User: What surface of the TnpV protein does this nanobody cover?

Target: MNEITYKRNGDYLIPNIQLTEQKDKKKQIPLGKYGRMRKQYLQEHRKPLFHSLLLAEKLFLHLLEIDKTANRRMEQIMKDLKKAQTQTPPDKMKQQMEWVGYMNNLKAQAEEIILAELIYS

Starting nanobody: QVQLVESGGGSVQAGGSLRLSCAASGRTFSIDRYAWFRQAPGKERENVAVILLEYDLTYYAESVKGRFTISRDNAKNTVYLQMNSLKPEDTAVYYCAADDEDYYRFSSPEVYDYWGQGTQVTVSS

Modelled complex:
Amino acid sequence: MNEITYKRNGDYLIPNIQLTEQKDKKKQIPLGKYGRMRKQYLQEHRKPLFHSLLLAEKLFLHLLEIDKTANRRMEQIMKDLKKAQTQTPPDKMKQQMEWVGYMNNLKAQAEEIILAELIYS
Amino acid sequence: QVQLVESGGGSVQAGGSLRLSCAASGRTFSIDRYAWFRQAPGKERENVAVILLEYDLTYYAESVKGRFTISRDNAKNTVYLQMNSLKPEDTAVYYCAADDEDYYRFSSPEVYDYWGQGTQVTVSS
């Protein structure tokens, strides 16, 4: 990859990566973290399902959908966890170390939910 | 970094048999699957058989199921395609392919990084 171009999306610029232009190349839609975790779980704990998806050539589609769904759920769950907090969050600018710990804790909680809902089912 | 060399092609009468070999060399330890493809004149390259090494699974195109067998000899780093009950419709150039991932569609030629030069199989009536 020489250079990534960007396209406008409202007030933001996003990477201009077109899946159609990459469809003839291997790995044009790479698997993210949760898709890879789902693959490992199926291989280790759901072998008949894994083999069925693999031989029907539906494994990649399944893993990609899991990956996309998990990422969307992460955002929603993080929002819900922040709303449910009863204590005032640390000040991001004045309490940076406490802020990092606070956010990491919320993310760990959100990830535990995602793993139970989408990955380890 | 992986080289594939096919051999065993040739001419045979309908109903006969041939055994194709695909000798792999180089960094073969990273290979997760091997496949055979074939291409008849004027047609697109099509998958014939796949062997998925980690799972010890094989797949065959419907048109060859029961007649062709893919196998591997680990000691020789060689993949075979045993072709029995050959038909004129099996006439094609046969290619060996290899790939270092196992979750993309195995029937799609574009996912395979390594290819042999091809070997001609001709089945006469």
């Amino acid at each position: 990859m020489n250079e990534i171009t960007y396209k406008r999306n409202g007030d933001y610029l996003i990477p201009n990566i077109q899946l159609t232009e990459q469809k003839d190349k291997k790995k044009q839609i790479p698997l993210g973290k949760y898709g890879r975790m789902r693959k490992q779980y199926l291989q280790e704990h759901r072998k008949p399902l894994f083999h069925s998806l693999l031989l029907a050539e539906k494994l990649f589609l399944h893993l990609l959908e899991i990956d996309k769904t998990a990422n969307r759920r992460m955002e929603q769950i993080m929002k819900d966890l922040k709303k449910a907090q009863t204590q005032t969050p640390p000040d991001k600018m004045k309490q940076q170390m406490e802020w990092v710990g606070y956010m990491n804790n919320l993310k760990a909680q959100a990830e535990e939910i995602i793993l139970a809902e989408l990955i380890y089912s | 970094q992986v080289q594939l060399v096919e051999s065993g092609g040739g001419s045979v009468q309908a109903g006969g048999s041939l055994r194709l070999s695909c000798a792999a060399s180089g960094r073969t330890f990273s290979i997760d699957r091997y496949a055979w493809f074939r291409q008849a004149p004027g047609k697109e390259r099509e998958n014939v058989a796949v062997i998925l090494l980690e799972y010890d699974l094989t797949y065959y195109a419907e048109s060859v199921k029961g007649r062709f067998t893919i196998s591997r000899d680990n000691a020789k780093n060689t993949v075979y395609l045993q072709m029995n009950s050959l038909k004129p419709e099996d006439t094609a150039v046969y290619y060996c392919a290899a790939d270092d991932e196992d979750y993309y569609r195995f029937s799609s030629p574009e996912v395979y990084d390594y290819w042999g030069q091809g070997t001609q199989v001709t089945v006469s009536s």

Model: It covers a largely helical patch where the target's hydrophobic Phe50, Leu54, Leu55, Leu59 and Phe60 lie among Lys39, Gln43 and Glu57, beside a lysine-rich loop. The nanobody reaches it with its CDR2 and CDR3 loops. Numbering is sequential along each chain, not by an antibody scheme. All structures and binding outcomes here are computed, not measured.

User: Should I expect Tyr55 to Asn, Tyr104 to Val and Asp113 to Asn to leave binding intact, or change it?

Model: Change it, for the worse, in the prediction. In the starting binder, CDR2's Tyr55 lies against the target's Phe50 and Leu54 and hydrogen-bonds to its Gln43. In CDR3, Tyr104 touches target Lys27 and Phe60, and Asp113 pairs with target Lys26. The mutant cannot be placed reliably, and no single swap can be blamed.

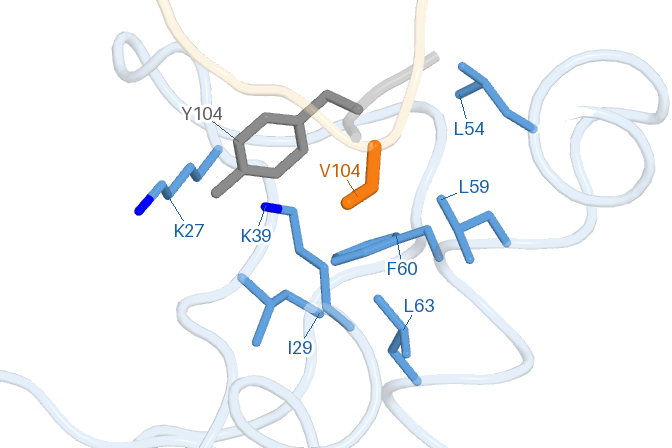
Binder Tyr104 to Val, with the old side chain gray, the new one orange, and target residues including Lys27 and Phe60 blue. These views use one predicted model apiece and draw its polar contacts as dashes; the description keeps to bonds found in a majority of the models.

User: Do Tyr55 to Lys, Tyr104 to Leu and Asp113 to Lys give the target a stronger partner?

Model: No, a far weaker one is predicted, with no dependable pose. The same two rings are gone, and the added positive charges may be repelled by the target's lysines.

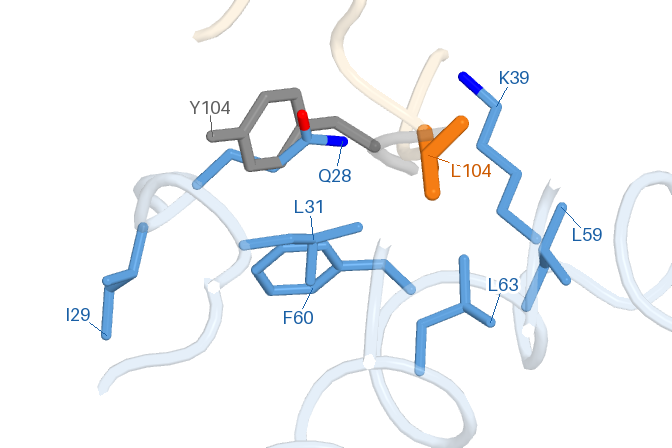
Binder Tyr104 to Leu, with target Lys39, Leu59 and Phe60.

User: How is the favourability of binding affected by Tyr55 to Asp alone?

Model: It is computed to go down. The mutant's placement is uncertain, but a short, charged side chain seems a poor substitute for a ring covering the target's Phe50 and Leu54.

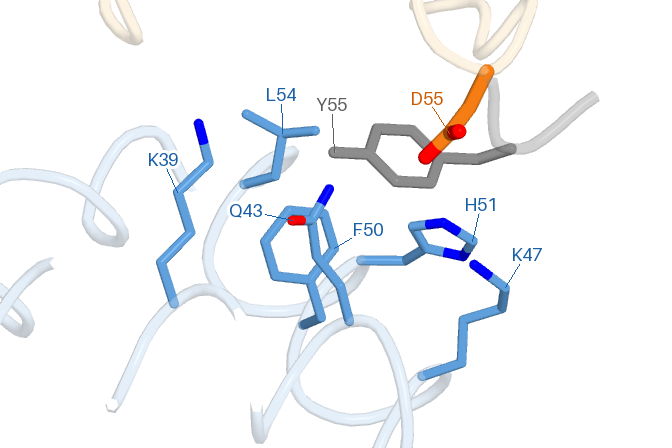
Binder Tyr55 to Asp, with target Gln43, Phe50 and Leu54.

User: Tell me what Asp100 to Lys, Glu101 to Asp and Phe106 to Lys do to affinity.

Model: They lower predicted affinity sharply. In the starting CDR3, Asp100 forms salt bridges with target Lys26 and Lys27, Glu101 touches that same Lys26, and Phe106 rests on target Leu55 and Glu57. No clear pose emerges, though charge reversal and the lost ring are both plausible causes.

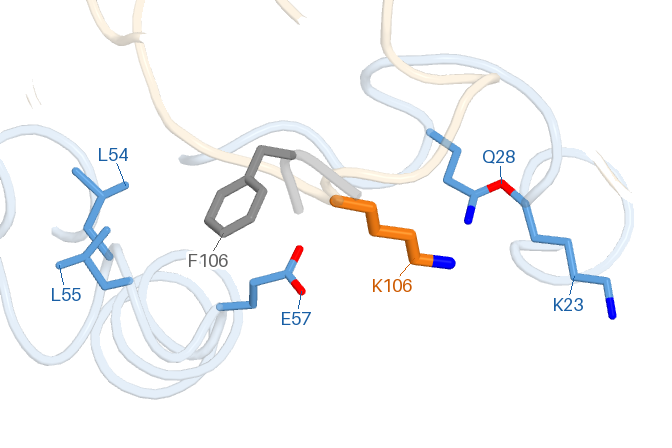
Binder Phe106 to Lys, overlaid on the earlier pose, with target Leu55 and Glu57.

User: Do Asp99 to Val, Tyr103 to Ile and Phe106 to Pro make a better or a worse binder?

Model: A worse binder, as modelled, so the starting design stays. Asp99 pairs with target Lys26, Tyr103 contacts target Leu31, Lys39, Leu59 and Phe60, and Phe106 makes a backbone hydrogen bond to target Glu57. Proline could disturb that backbone, but the mutant has no trustworthy pose to show it.

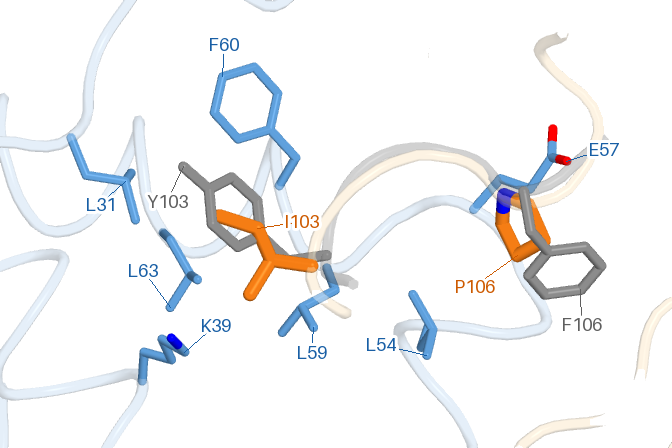
Binder Tyr103 to Ile and Phe106 to Pro, with target Leu31, Glu57 and Phe60.

User: Should I expect Tyr104 to Leu by itself to change binding?

Model: Yes, it is predicted to worsen. Where the mutant sits is unclear, but hydrophobicity alone apparently cannot replace the tyrosine against target Lys27 and Phe60.

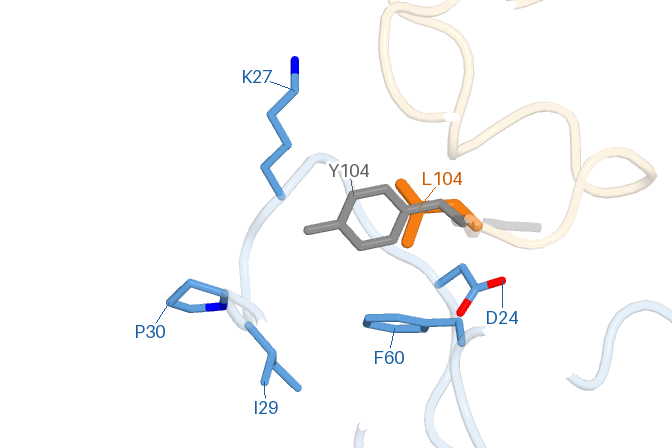
Binder Tyr104 to Leu, with target Lys27, Ile29 and Phe60.

User: Does Asp102 to Glu give the target a stronger partner?

Model: Yes, a stronger one is predicted, and it becomes the best design so far. This CDR3 acid keeps its salt bridge to target Lys39 with one more carbon of reach, and the pose shifts. Binder Tyr104 gains contact with target Leu59 and Lys39, including a hydrogen bond to the lysine. That may outweigh binder Tyr55 losing its bond to target Gln43, and binder Tyr103 leaving target Leu31 and Lys39.

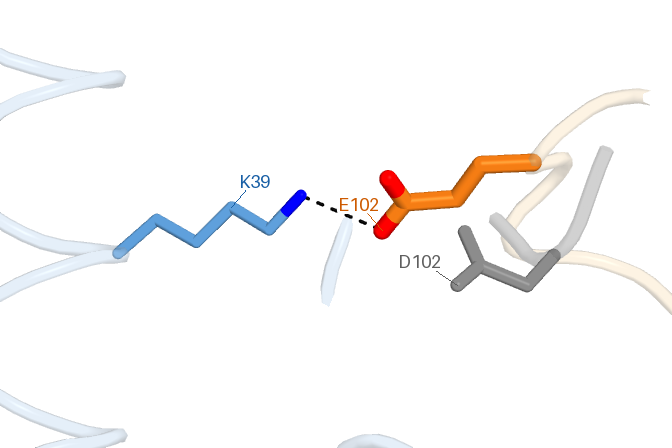
Binder Asp102 to Glu beside target Lys39, with the old binder overlaid on the new pose.

User: How do Leu52 to Phe, Asp99 to Val and Tyr103 to Ile affect the favourability of binding?

Model: It goes up in the prediction, and all three carry forward. Phe52 in CDR2 keeps the contact with target Leu54. Val99 gives up a salt bridge, by now with target Lys25, while Ile103 touches target Lys26 as well as Gln28. Elsewhere, binder Tyr59 meets target Leu55, Glu101 pairs with target Lys26, and Glu102 gains a backbone hydrogen bond to target Gln28. Two of these swaps fare poorly alongside Pro106 in the starting design, so context seems to matter.

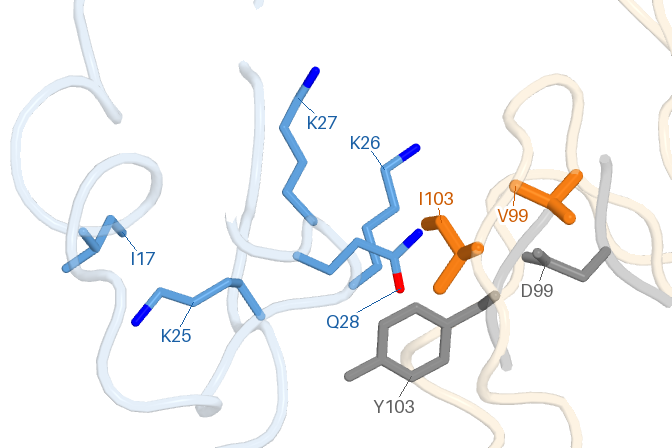
Binder Tyr103 to Ile and Asp99 to Val, with target Lys25, Lys26 and Gln28.

User: Do Thr58 to Tyr, Glu102 to Phe and Ile103 to Trp make it better or worse?

Model: Neither; predicted binding stays comparable, and they are not kept. Position 58 in CDR2 only grazes target Leu55 either way. Phe102 trades the bonds to target Lys39 and Gln28 for contact with its Leu54, Trp103 adds target Lys27, and binder Tyr55 regains its bond to target Gln43. The gains and losses may cancel.

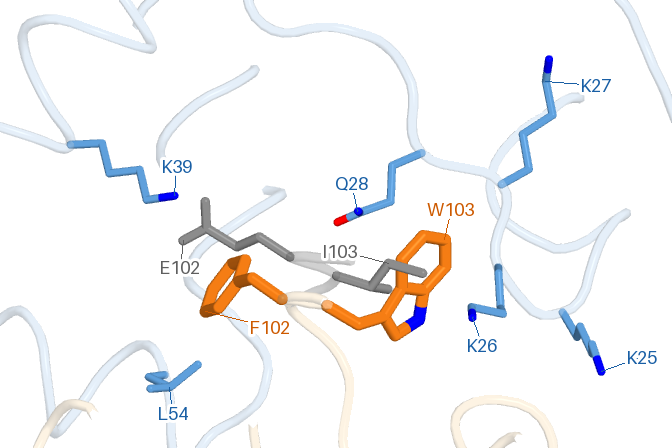
Binder Ile103 to Trp and Glu102 to Phe, with target Lys27, Lys39 and Leu54.

User: Would Leu57 to Ala leave binding intact?

Model: No, modelled binding worsens. This CDR2 leucine lies against target His51 and Leu55, whereas alanine hardly reaches the histidine. Binder Tyr55 picks up contacts with target Lys39 and Gln43, apparently too little to replace the lost packing.

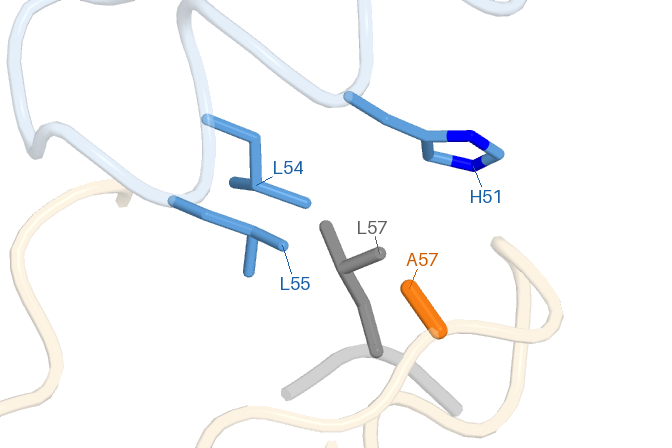
Binder Leu57 to Ala, with target His51, Leu54 and Leu55.

User: Do Tyr104 to Phe, Arg105 to Lys and Ser107 to Ala make a stronger partner?

Model: No, a weaker one is expected. Without their hydroxyls, binder positions 104 and 107 lose side-chain hydrogen bonds to target Lys39 and Glu57, respectively, though their backbone bonds survive. Phe104's packing shrinks to target Phe60, and Lys105 loses arginine's bond to the backbone of target Lys25. Any of these CDR3 losses could contribute.

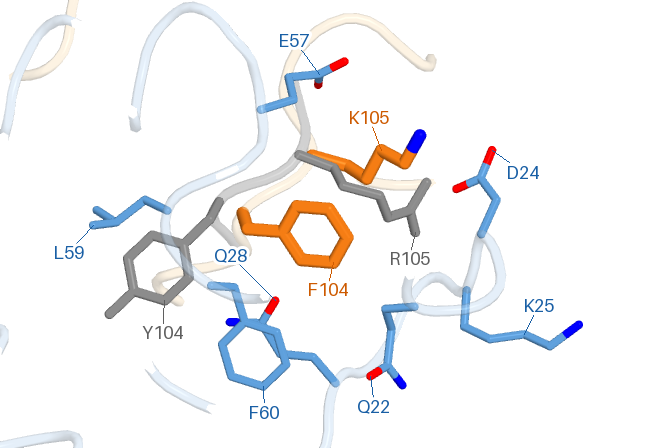
Binder Tyr104 to Phe and Arg105 to Lys, with target Lys25, Glu57 and Phe60.

User: How does the favourability of binding respond to Tyr55 to Thr, Ser107 to Thr and Tyr112 to Ile?

Model: It falls steeply in the prediction, leaving no reliable pose. Tyr112 in CDR3 has no consistent target contact to lose. Removing the ring over target Phe50 and Leu54 may hurt, as may adding a methyl group beside target Glu57.

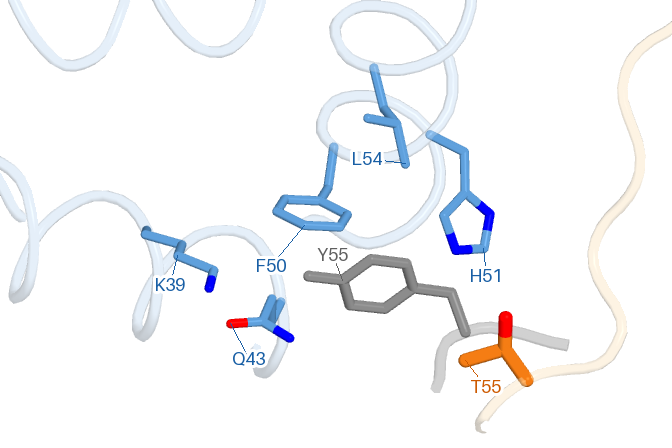
Binder Tyr55 to Thr, overlaid on the earlier pose, with target Phe50 and Leu54.

User: Tell me what Arg105 to Phe does to affinity.

Model: It leaves predicted affinity about unchanged and is not kept. The ring meets target Phe60, perhaps offsetting the lost hydrogen bond to target Lys25. Binder Ile103 also leaves target Lys26, and Tyr104 loses its backbone bond to target Gln28.

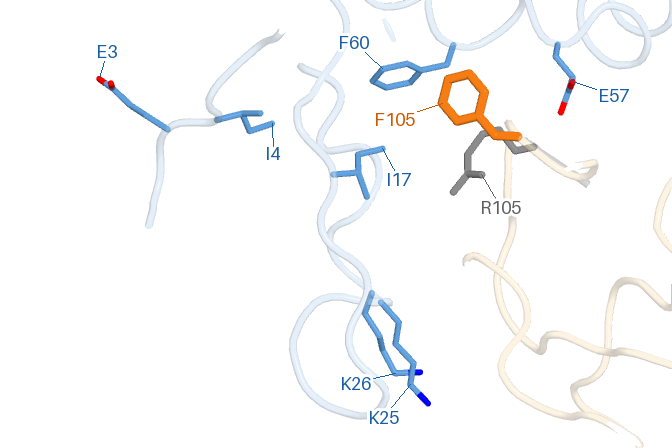
Binder Arg105 to Phe, with target Lys25, Lys26 and Phe60.

User: Is a mutant with Glu102 to Trp, Arg105 to Thr and Glu110 to Ile better or worse?

Model: A far worse binder is predicted, with its position unresolved. The swaps remove the side chains that bond to target Lys39 and Lys25, while Glu110 in CDR3 only brushes target Lys26. Earlier mutants tolerate losing each bond when phenylalanine supplies new packing, so these replacements may fail to compensate.

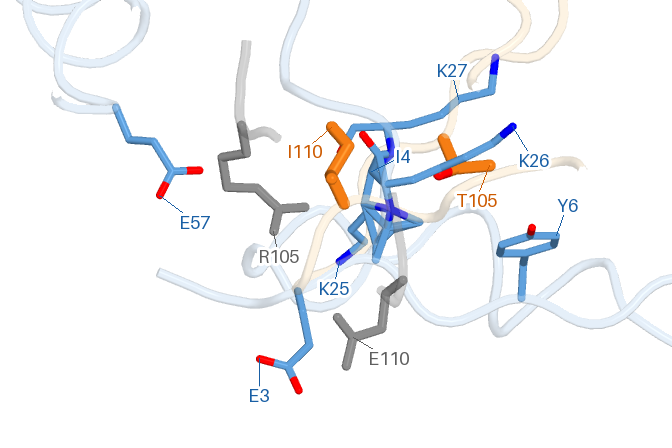
Binder Arg105 to Thr and Glu110 to Ile, overlaid on the earlier pose, with target Lys25, Lys26 and Glu57.

User: Should I expect Glu101 to Asp to leave binding intact, or change it?

Model: Leave it intact, as modelled. Either acid pairs with target Lys26, suggesting that length matters little here. The best design so far keeps Glu101.

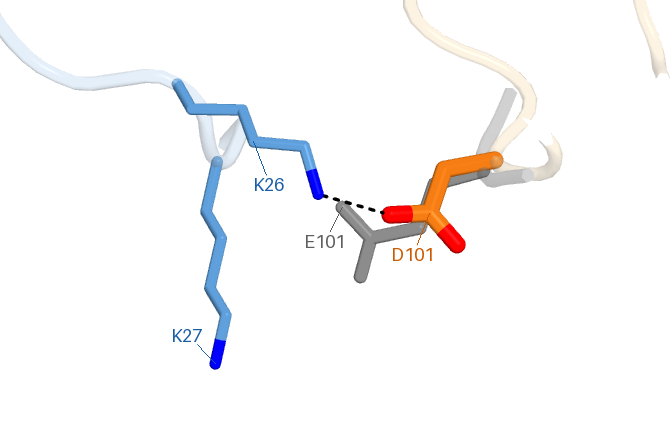
Binder Glu101 to Asp, with target Lys26 and Lys27.

User: Do Asp32 to Tyr, Arg33 to Asn and Arg105 to Phe give the target a stronger partner?

Model: Yes, a stronger one is predicted, and all three are kept. Phe105 again exchanges target Lys25 for Phe60, while binder residues 102 to 104 lose contacts with target Gln28. That swap alone is neutral, so the CDR1 swaps at 32 and 33 probably contribute, perhaps in combination with it. Neither position touches the target consistently before or after, so the contacts do not explain the gain.

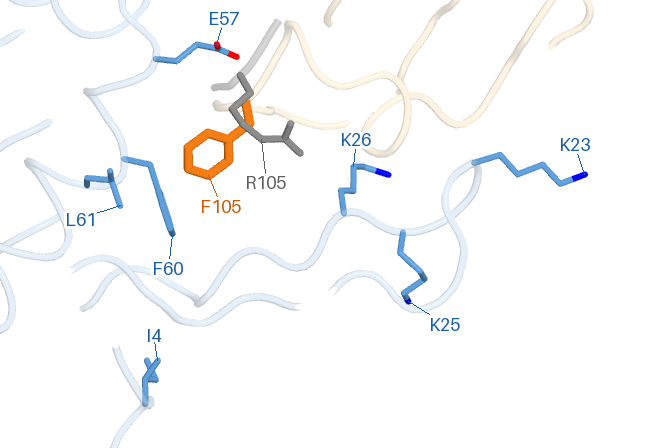
Binder Arg105 to Phe, with target Lys25, Glu57 and Phe60.

User: Which design is best overall?

Model: The one combining Asp32 to Tyr, Arg33 to Asn, Leu52 to Phe, Asp99 to Val, Asp102 to Glu, Tyr103 to Ile and Arg105 to Phe. It is predicted to bind far better than the start, with moderate confidence in its interface.

Final nanobody: QVQLVESGGGSVQAGGSLRLSCAASGRTFSIYNYAWFRQAPGKERENVAVIFLEYDLTYYAESVKGRFTISRDNAKNTVYLQMNSLKPEDTAVYYCAAVDEEIYFFSSPEVYDYWGQGTQVTVSS

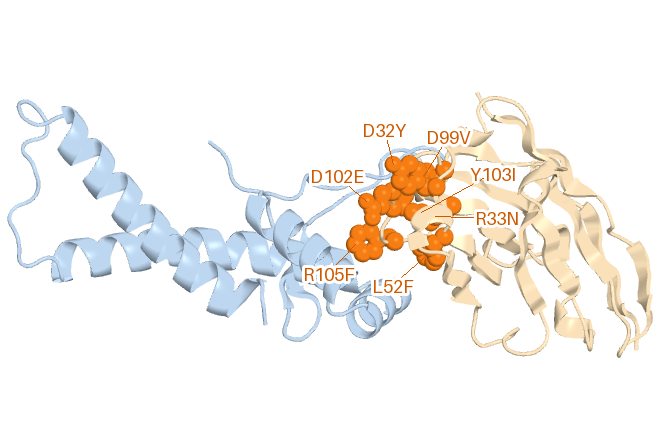
The final complex, with the target pale blue, the binder pale orange, and side chains that differ from the start as orange spheres.

User: What does this target want from a binder?

Model: The predictions favor large hydrophobic side chains in CDR2, where Phe52, Tyr55, Leu57 and Tyr59 together cover the target's Phe50, His51, Leu54 and Leu55. In CDR3, they favor glutamate over aspartate at 102 for target Lys39, and tyrosine at 104 to bond with that lysine while covering target Leu59 and Phe60. Binder Phe106 and Ser107 hold target Glu57 through hydrogen bonds, with the ring also resting on target Leu55. Binder position 101 accepts either acid, and 105 accepts arginine or phenylalanine.

Single swaps argue against aspartate at binder position 55, alanine at 57 and leucine at 104. Combined swaps suggest, less firmly, avoiding proline at 106, the loss of hydroxyls at 104 and 107, and new lysines facing the target's lysine-rich loop.